Q: The target is serine acetyltransferase: MKRLRSIWERLKEDVQVVFERDPAARSVLEVVLCYSGLHAIWGYRIAHWFWEHDFRLIARLISQFVRFLTGVEIHPGAKIGRRLFIDHGMGVVIGETCEIGDDVTLYQGVTLGGTGKEKGKRHPTIGNNVLIASGAKVLGSFKIGDNSKIGAGSVVLREVPPNSTVVGIPGRVVVQNGRRVPNDLDHVNLPDPVADLLRSMQEQIDELKREVERLKGVRPVDDPSQGASTTESPRV

The starting design is a 78-residue minibinder: SFFDEMGPDGMEARRYLFPAARAIAAGQRVAAIPDDAGDLDLKRRTIEFYADEAQYNLVQAIITIMDWLDRKAEEERQ

Predicted starting complex, target first:
């Protein structure tokens, strides 16, 4: 009885969050049936339960099935707090050792991943009330501080203080504690041709990743369940 | 150039940028292969491999550049 009531309250909370954060949400039925970000979160919780009970293969299979249905890849090992909202969701990736606090918002194409060579805790820790805008990449085992915002398309490779806004490639703090951060303090002396080169290379990589996603759509459900471990290549 | 100004760190950054550029070009060549020319799943995995290699190397180059900028800024404050 208490367990079923608690599950029900969590499900209601998750639906409530969609209404609070998406002004386009119209009805509970629409949210439950049509919001793939919500489906991904619910699927993650089932997978996470199996992961925590040492049914890791089952957990991974559930996670991959949920990814197929929603376009959102959440590793079952991730630790996610309450009231996560994933808006649009396609291409969101959350790595195995991610930790995510409460009241976080993620837009489409966001990656919370590692840099490819680390063992153990290698994915970011996201604080509370953080917004990560579309296409941003947070890569490495550092913290994004509470109440911070990561601008669309940013590549964040270092810790972000609380109450900060980060933009760019490489990501830099442009607002902190409600005040604009001067460039001199942020030492952003990257010449325009170098910044253009880095941005162009990232755009070409993103295009290749979109091609990979297109090719997945050409081959629907012919997955032999071979354990993506292969290549469970560290998600970026 | 900026990388020449960076000295040895500029060489290190270039050592990551060249492989990143090569991986991008290789992935683009595979993407240009028609979908019906062979094993589509192999094509997809190969593009993904090159995209991941490019991403890794680009990130390492950016880290190298950022570390150098931090050191330069610290030296100027002293």
């Amino acid at each position: 009885m208490k367990r079923l009531r608690s599950i029900w309250e969590r499900l209601k909370e998750d639906v409530q969050v969609v209404f609070e954060r998406d002004p386009a949400a119209r009805s509970v039925l629409e949210v439950v049936l049509c919001y793939s970000g919500l489906h991904a979160i619910w699927g993650y919780r089932i997978a996470h339960w199996f992961w925590e009970h040492d049914f890791r293969l089952i957990a991974r299979l559930i996670s991959q099935f949920v990814r197929f249905l929603t376009g959102v890849e959440i590793h079952p090992g991730a630790k996610i707090g309450r009231r996560l909202f994933i808006d649009h969701g396609m291409g969101v990736v959350i790595g195995e050792t991610c930790e995510i606090g409460d009241d976080v918002t993620l837009y489409q194409g966001v990656t919370l991943g590692g840099t490819g060579k680390e063992k153990g805790k290698r994915h970011p820790t996201i604080g509370n009330n953080v917004l990560i805008a579309s296409g941003a990449k947070v890569l490495g085992s550092f913290k994004i501080g509470d109440n911070s915002k990561i601008g669309a398309g940013s590549v964040v490779l270092r810790e972000v203080p609380p109450n900060s806004t980060v933009v760019g490639i490489p990501g830099r703090v442009v607002v902190q504690n409600g005040r604009r951060v001067p460039n001199d303090l942020d030492h952003v002396n990257l010449p325009d041709p170098v910044a253009d080169l880095l941005r162009s290379m990232q755009e070409q990589i993103d295009e290749l990743k979109r091609e990979v996603e297109r090719l997945k759509g050409v081959r629907p459900v012919d997955d032999p369940s071979q354990g993506a471990s292969t290549t469970e290549s560290p998600r970026v | 150039s900026f990388f020449d100004e960076m000295g040895p760190d500029g060489m290190e950054a270039r050592r990551y940028l060249f492989p990143a550029a090569r991986a991008i070009a290789a992935g683009q060549r595979v993407a240009a292969i028609p979908d019906d020319a062979g094993d589509l799943d192999l094509k997809r995995r190969t593009i993904e491999f090159y995209a991941d290699e490019a991403q890794y190397n680009l990130v390492q180059a950016i880290i190298t550049i950022m570390d150098w900028l931090d050191r330069k800024a610290e030296e100027e404050r002293q």

Where do they meet?

A: Mainly along a target helix bearing L198, M201, I205, L208, V212 and L215, and a neighboring patch around T115, L157, R158 and P170. The binder's third helix spans both, with support from its first two. Throughout, residues numbered above 100 are the target's, and the rest are the binder's. The structures and outcomes are all predictions, with no binding measurements behind them.

Q: Each step is compared with the reference, the best design so far. What happens with E48L, where a third-helix glutamate lies against target V212?

A: It is predicted to destabilize the complex greatly. No reliable binding arrangement emerges, so there are no new contacts to explain why. The starting design remains the reference.

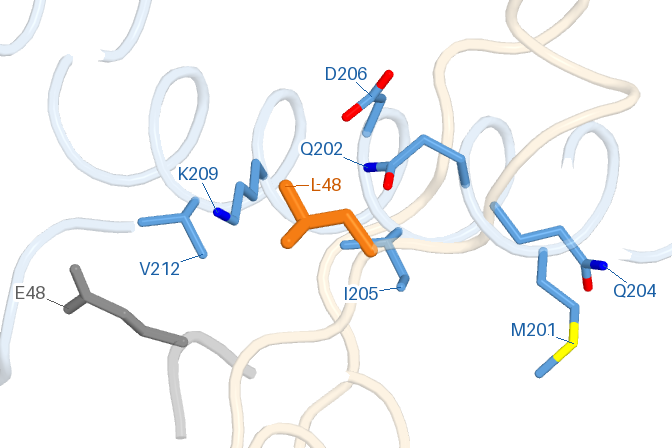
E48L laid onto the earlier pose near target K209 and V212, with the old side chain gray, the new one orange and target residues blue. Each close-up shows one of several predicted models, with close polar atoms joined by dashes; the discussion ignores those that don't recur across predictions.

Q: What about L17Y with Q28W? In the second helix, L17 touches target M201, and Q28 hydrogen-bonds to Q204.

A: Predicted binding is about the same, and neither is kept. Y17 reaches L197 as well as M201, W28 trades the hydrogen bond for contact with E207 and L208, and binder L69 meets L190. The added packing may offset the lost bond.

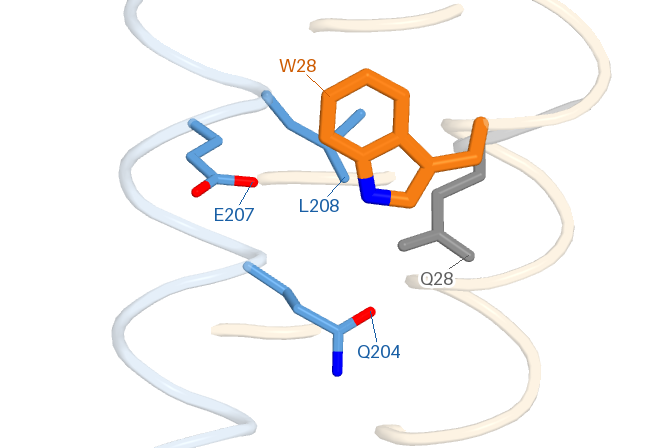
Q28W beside target Q204, E207 and L208.

Q: And P34S with I63M? Loop residue P34 has no lasting target contact, while I63, in the third helix, grazes L157 and R158.

A: This is a better predicted binder and becomes the reference. S34 also lacks a regular partner, and M63 only brushes L157. The contacts do not explain the gain, and neither substitution can be credited alone.

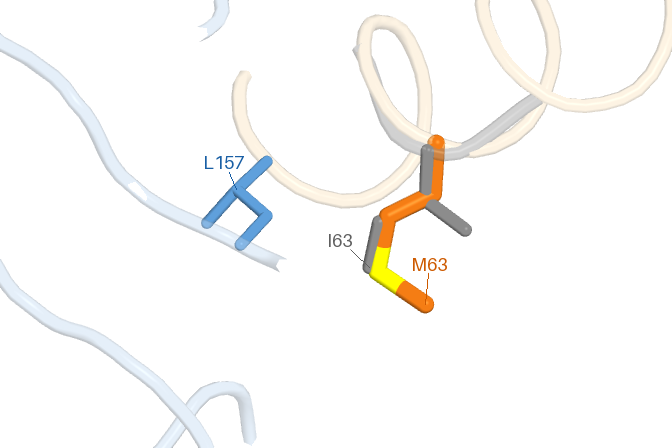
I63M beside target L157.

Q: L40, early in the third helix, rests against target V218. What does L40I do?

A: Predicted binding hardly changes, so leucine stays. Isoleucine also meets V218, suggesting that this edge of the site accepts either branching pattern.

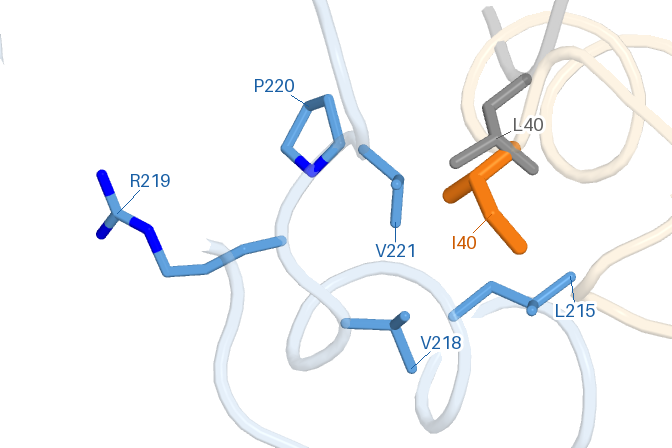
L40I near target L215, V218 and P220.

Q: Further along that helix, I47 sits against target L208 and V212. How does I47V fare?

A: It is predicted to bind more weakly. Valine keeps those partners, while binder A31 gains contact with E211 and K43 forms a salt bridge to it. Being a carbon smaller, valine probably fills the hydrophobic space less completely.

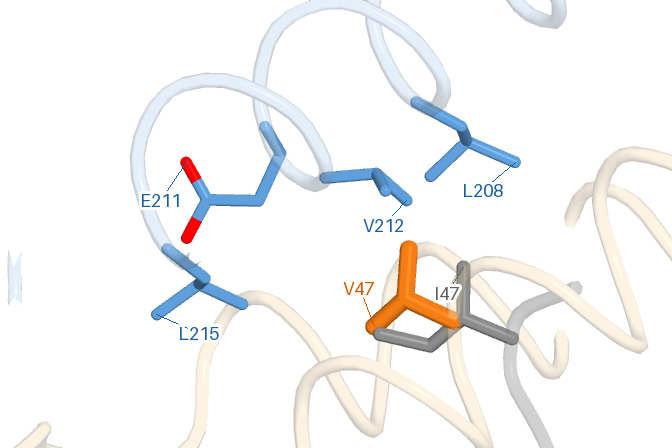
I47V among target L208, E211, V212 and L215.

Q: What about Q28L, replacing the glutamine that hydrogen-bonds to target Q204?

A: The substitution is computed to be unfavorable. Leucine touches L208 and binder K43 pairs with E211, but the hydrogen bond is gone. That bond probably matters, and leucine may offer less compensation than the earlier pair of aromatic residues.

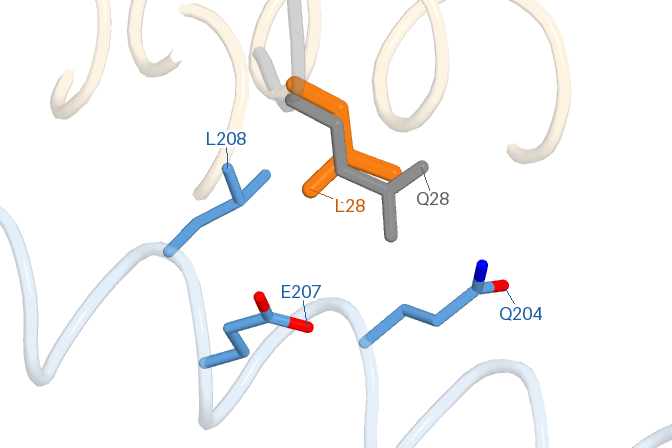
Q28L near target Q204, E207 and L208.

Q: The next step combines I47A and D70E. I47 contacts target L208 and V212, and D70, late in the third helix, forms a salt bridge with R158.

A: The result is a poorer predicted binder. E70 preserves the bridge, but A47 scarcely reaches its partners. Binder R44 loses V212, while L40 gains L215. Given the valine result, lost bulk at 47 is the likelier cause, although D70E is not tested alone.

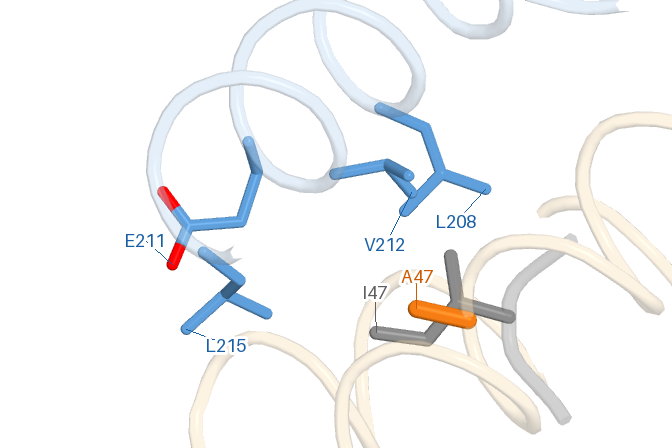
I47A facing target L208, V212 and L215.

Q: A51, in the third helix, touches target L208. What comes of A51L?

A: It is predicted to destabilize the complex. Leucine lies against I205 and K209 instead of L208. The helices may approach too closely here for a larger side chain to occupy alanine's place.

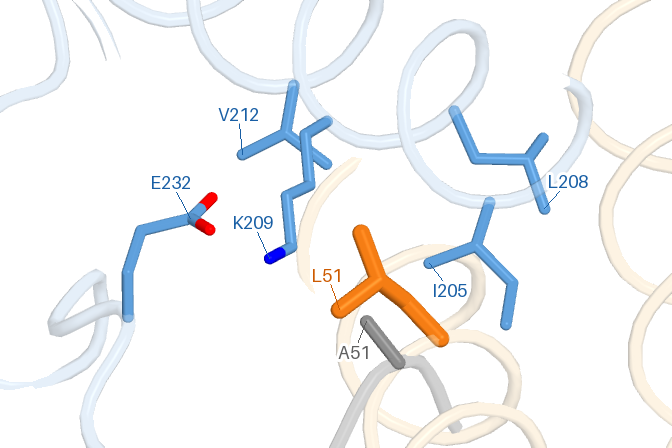
A51L near target I205, L208 and K209.

Q: And I62M, where the third helix meets target L157, P170 and L198?

A: This variant is predicted to bind more tightly, and I62M joins P34S and I63M in the reference. Methionine retains the same partners, and binder I65 now reaches L198. Its flexible, unbranched chain plausibly fits this hydrophobic junction better and lets the neighboring turn settle against the target.

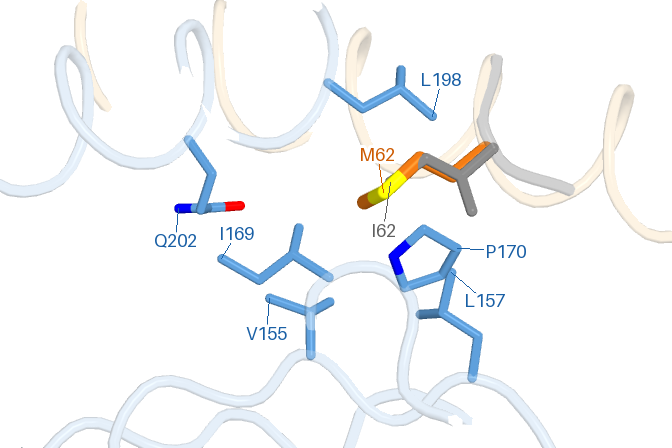
I62M among target L157, P170 and L198.

Q: What about I24V with M66E? I24, in the second helix, contacts target M201, Q204 and I205. M66, in the third, lies against L157, R158 and P170.

A: Together they are computed to be unfavorable. The binder shifts, V24 retains only Q204, and E66 forms a salt bridge with R172. Binder Y56 loses G116, V59 loses T115, and M62 loses L157. Putting a charge on a largely hydrophobic patch may drive the shift, though the smaller valine could contribute.

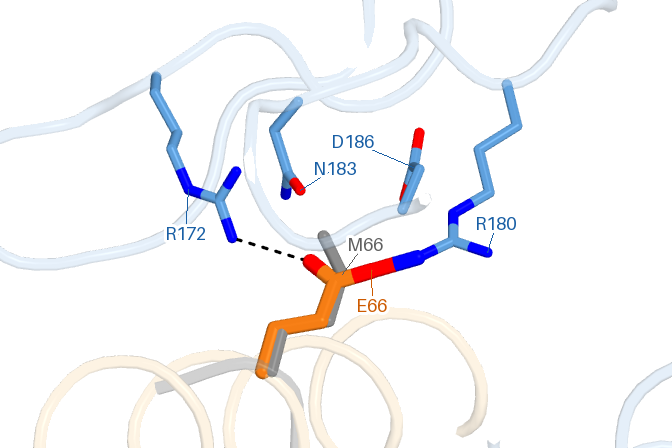
M66E near target R172, R180, N183 and D186, with the old binder laid onto the new pose.

Q: D52, in the third helix, only skims target K209. How does D52Y compare?

A: It is computed to be roughly neutral and is not kept. Tyrosine reaches K117, while binder A51 loses L208, so the gain and loss may cancel.

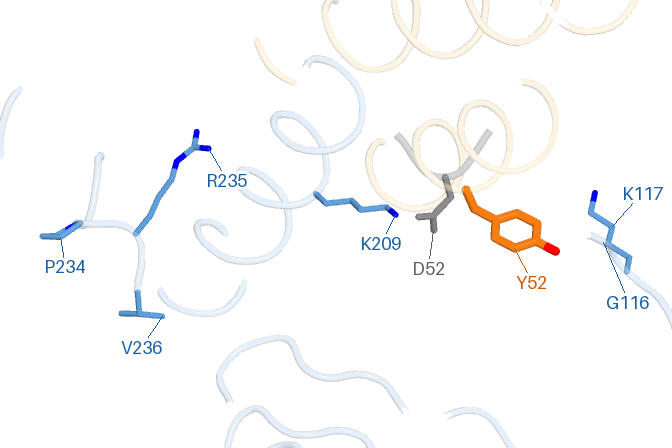
D52Y near target K117 and K209.

Q: R45, on the same helix, has no consistent target partner. What does R45Q do?

A: It gives a poorer predicted binder. Glutamine has no consistent partner either, so the contacts leave this unexplained.

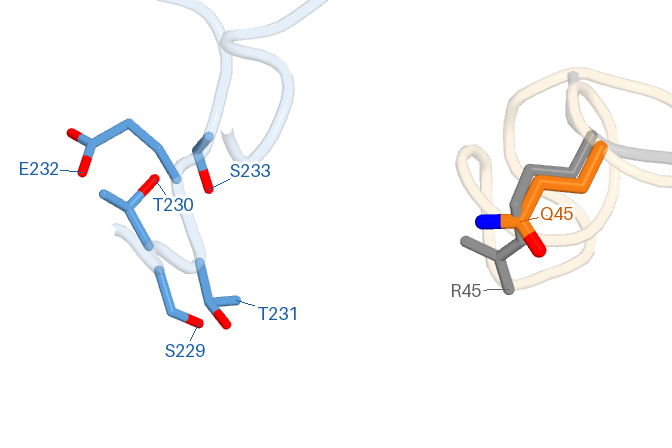
R45Q with target S229 through S233.

Q: And I24Q with D41L? I24 touches target M201, Q204 and I205, while third-helix D41 makes no lasting contact.

A: The pair is predicted to bind about as tightly as the reference, which stays. Q24 lies against M201 and I205 and hydrogen-bonds to the M201 backbone, while L41 finds no regular partner. Glutamine seems long enough to preserve much of the packing.

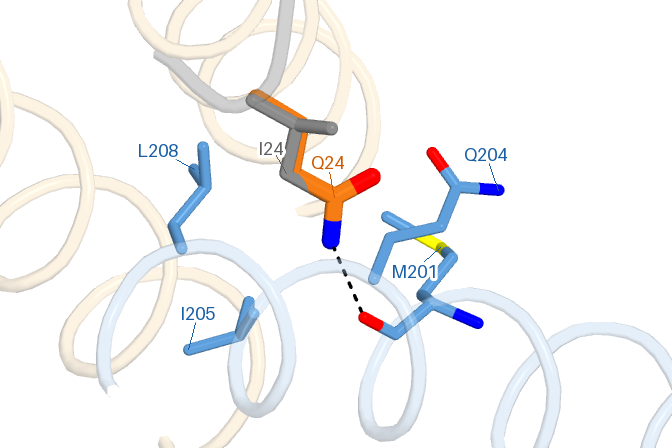
I24Q beside target M201, Q204 and I205.

Q: Midway along the third helix, Q55 hydrogen-bonds to target Q202 and touches I205. What happens with Q55Y?

A: It is predicted to bind far more weakly. Tyrosine contacts K137, I205 and V236, but the Q202 bond disappears. Binder Q60 gains K117, while Y56 loses G116 and M62 loses P170. The ring probably both removes a well-placed polar interaction and disturbs the surrounding fit.

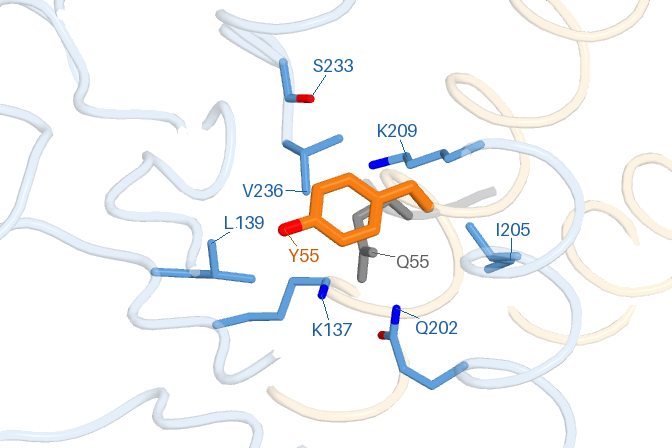
Q55Y among target K137, Q202, I205 and V236.

Q: What about I47L, at the isoleucine facing target L208 and V212?

A: Predicted affinity is essentially unchanged, and isoleucine is retained. Leucine touches L208, E211 and V212, though binder R44 loses V212 and A51 loses L208. Alongside valine and alanine, this suggests that hydrophobic volume matters more here than exact shape.

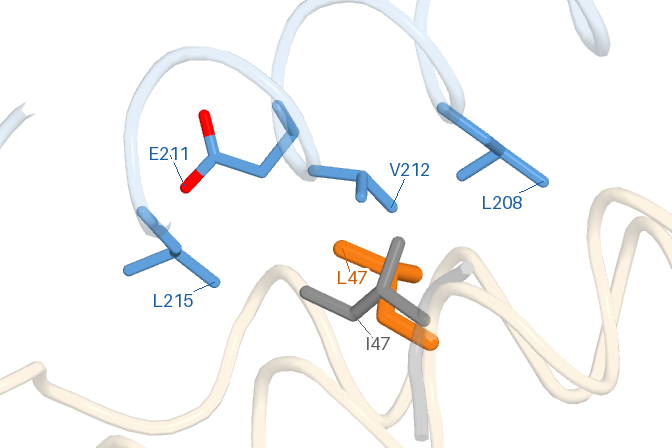
I47L beside target L208, E211 and V212.

Q: V59, in the third helix, rests on target T115 and L157. How does V59W fare?

A: The substitution is predicted to destabilize the complex. Tryptophan keeps those partners and binder M62 gains I169, but Y56 loses G116. The large ring may crowd a space suited to valine.

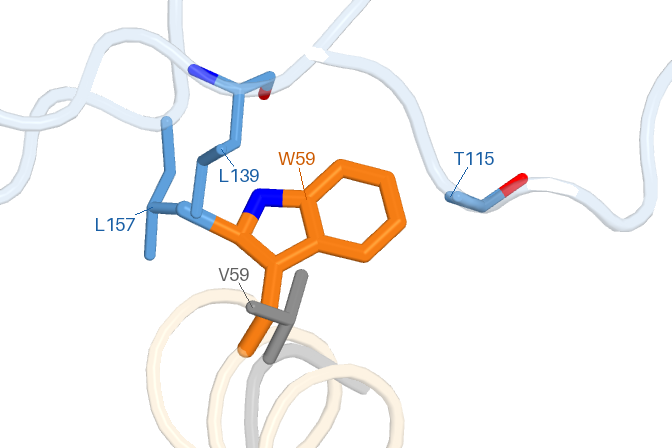
V59W near target T115, L139 and L157.

Q: And R45Q with E48K? R45 lacks a regular partner, and E48 touches target V212.

A: Weaker binding is predicted. Q45 brushes S229, and K48 contacts V212 and E232. Since R45Q alone is also computed to be unfavorable, the loss cannot be assigned to the charge reversal at 48.

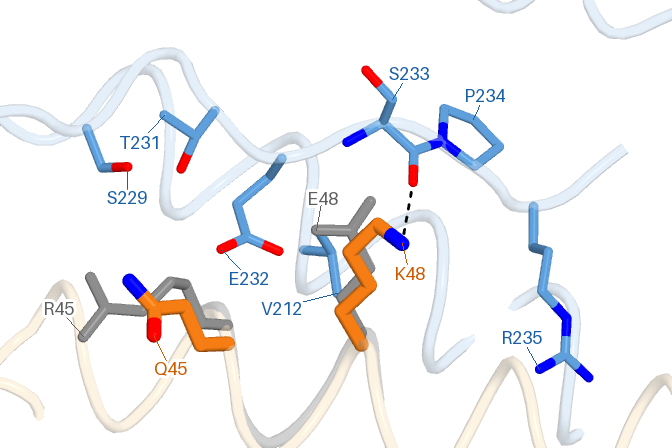
E48K and R45Q near target V212, S229 and E232.

Q: What does R45Y do to that same unpartnered arginine position?

A: It is computed to be unfavorable. Tyrosine makes no lasting target contact, although binder D52 gains a salt bridge with K209. As both glutamine and tyrosine fall short, arginine may help through its charge or by supporting the helix, but the contacts do not establish this.

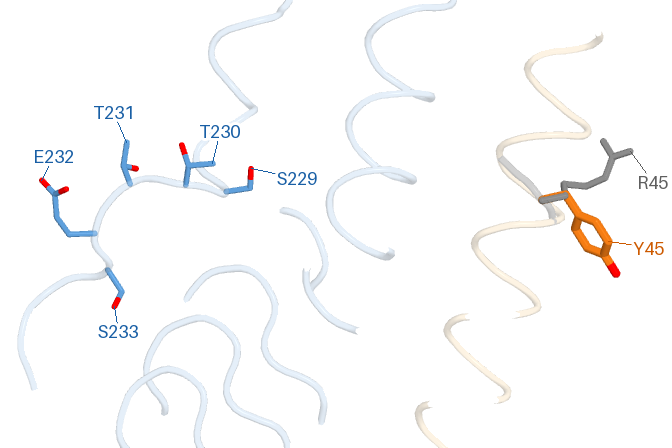
R45Y with target S229 through S233.

Q: Which design is best overall?

A: The one carrying P34S, I62M and I63M is a far better predicted binder than the start, with a confidently modelled interface. Its sequence is: SFFDEMGPDGMEARRYLFPAARAIAAGQRVAAISDDAGDLDLKRRTIEFYADEAQYNLVQAMMTIMDWLDRKAEEERQ

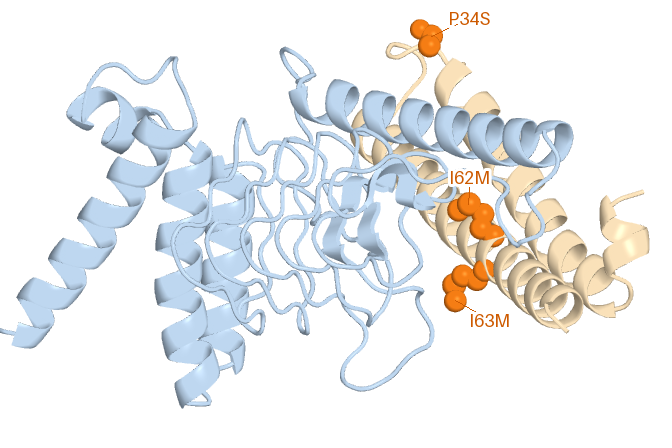
The final complex, with the target pale blue, the binder pale orange, and the P34S, I62M and I63M side chains as orange spheres.

Q: So what does this target want from a binder?

A: The predictions favor a long hydrophobic face with carefully sized side chains. Along the target helix, that means isoleucine or leucine at 47 and a small residue at 51, with L17, I24 and L58 covering the area around M201 and I205. Around target L157, they favor compact valine at 59, methionine at 62 and probably an uncharged, hydrophobic residue at 66. S34 and M63 are supported only as a pair.

They also favor glutamines at 55 and 28, hydrogen-bonded to target Q202 and Q204. D67 and D70 pair with target R158 in the model, although no step removes those charges. R45 and E48 are best retained despite their sparse contacts, while 40 and 52 show some tolerance. The changes to avoid, by these predictions, are shrinking 47, adding bulk at 51, 55 or 59, and placing leucine at 28 or 48.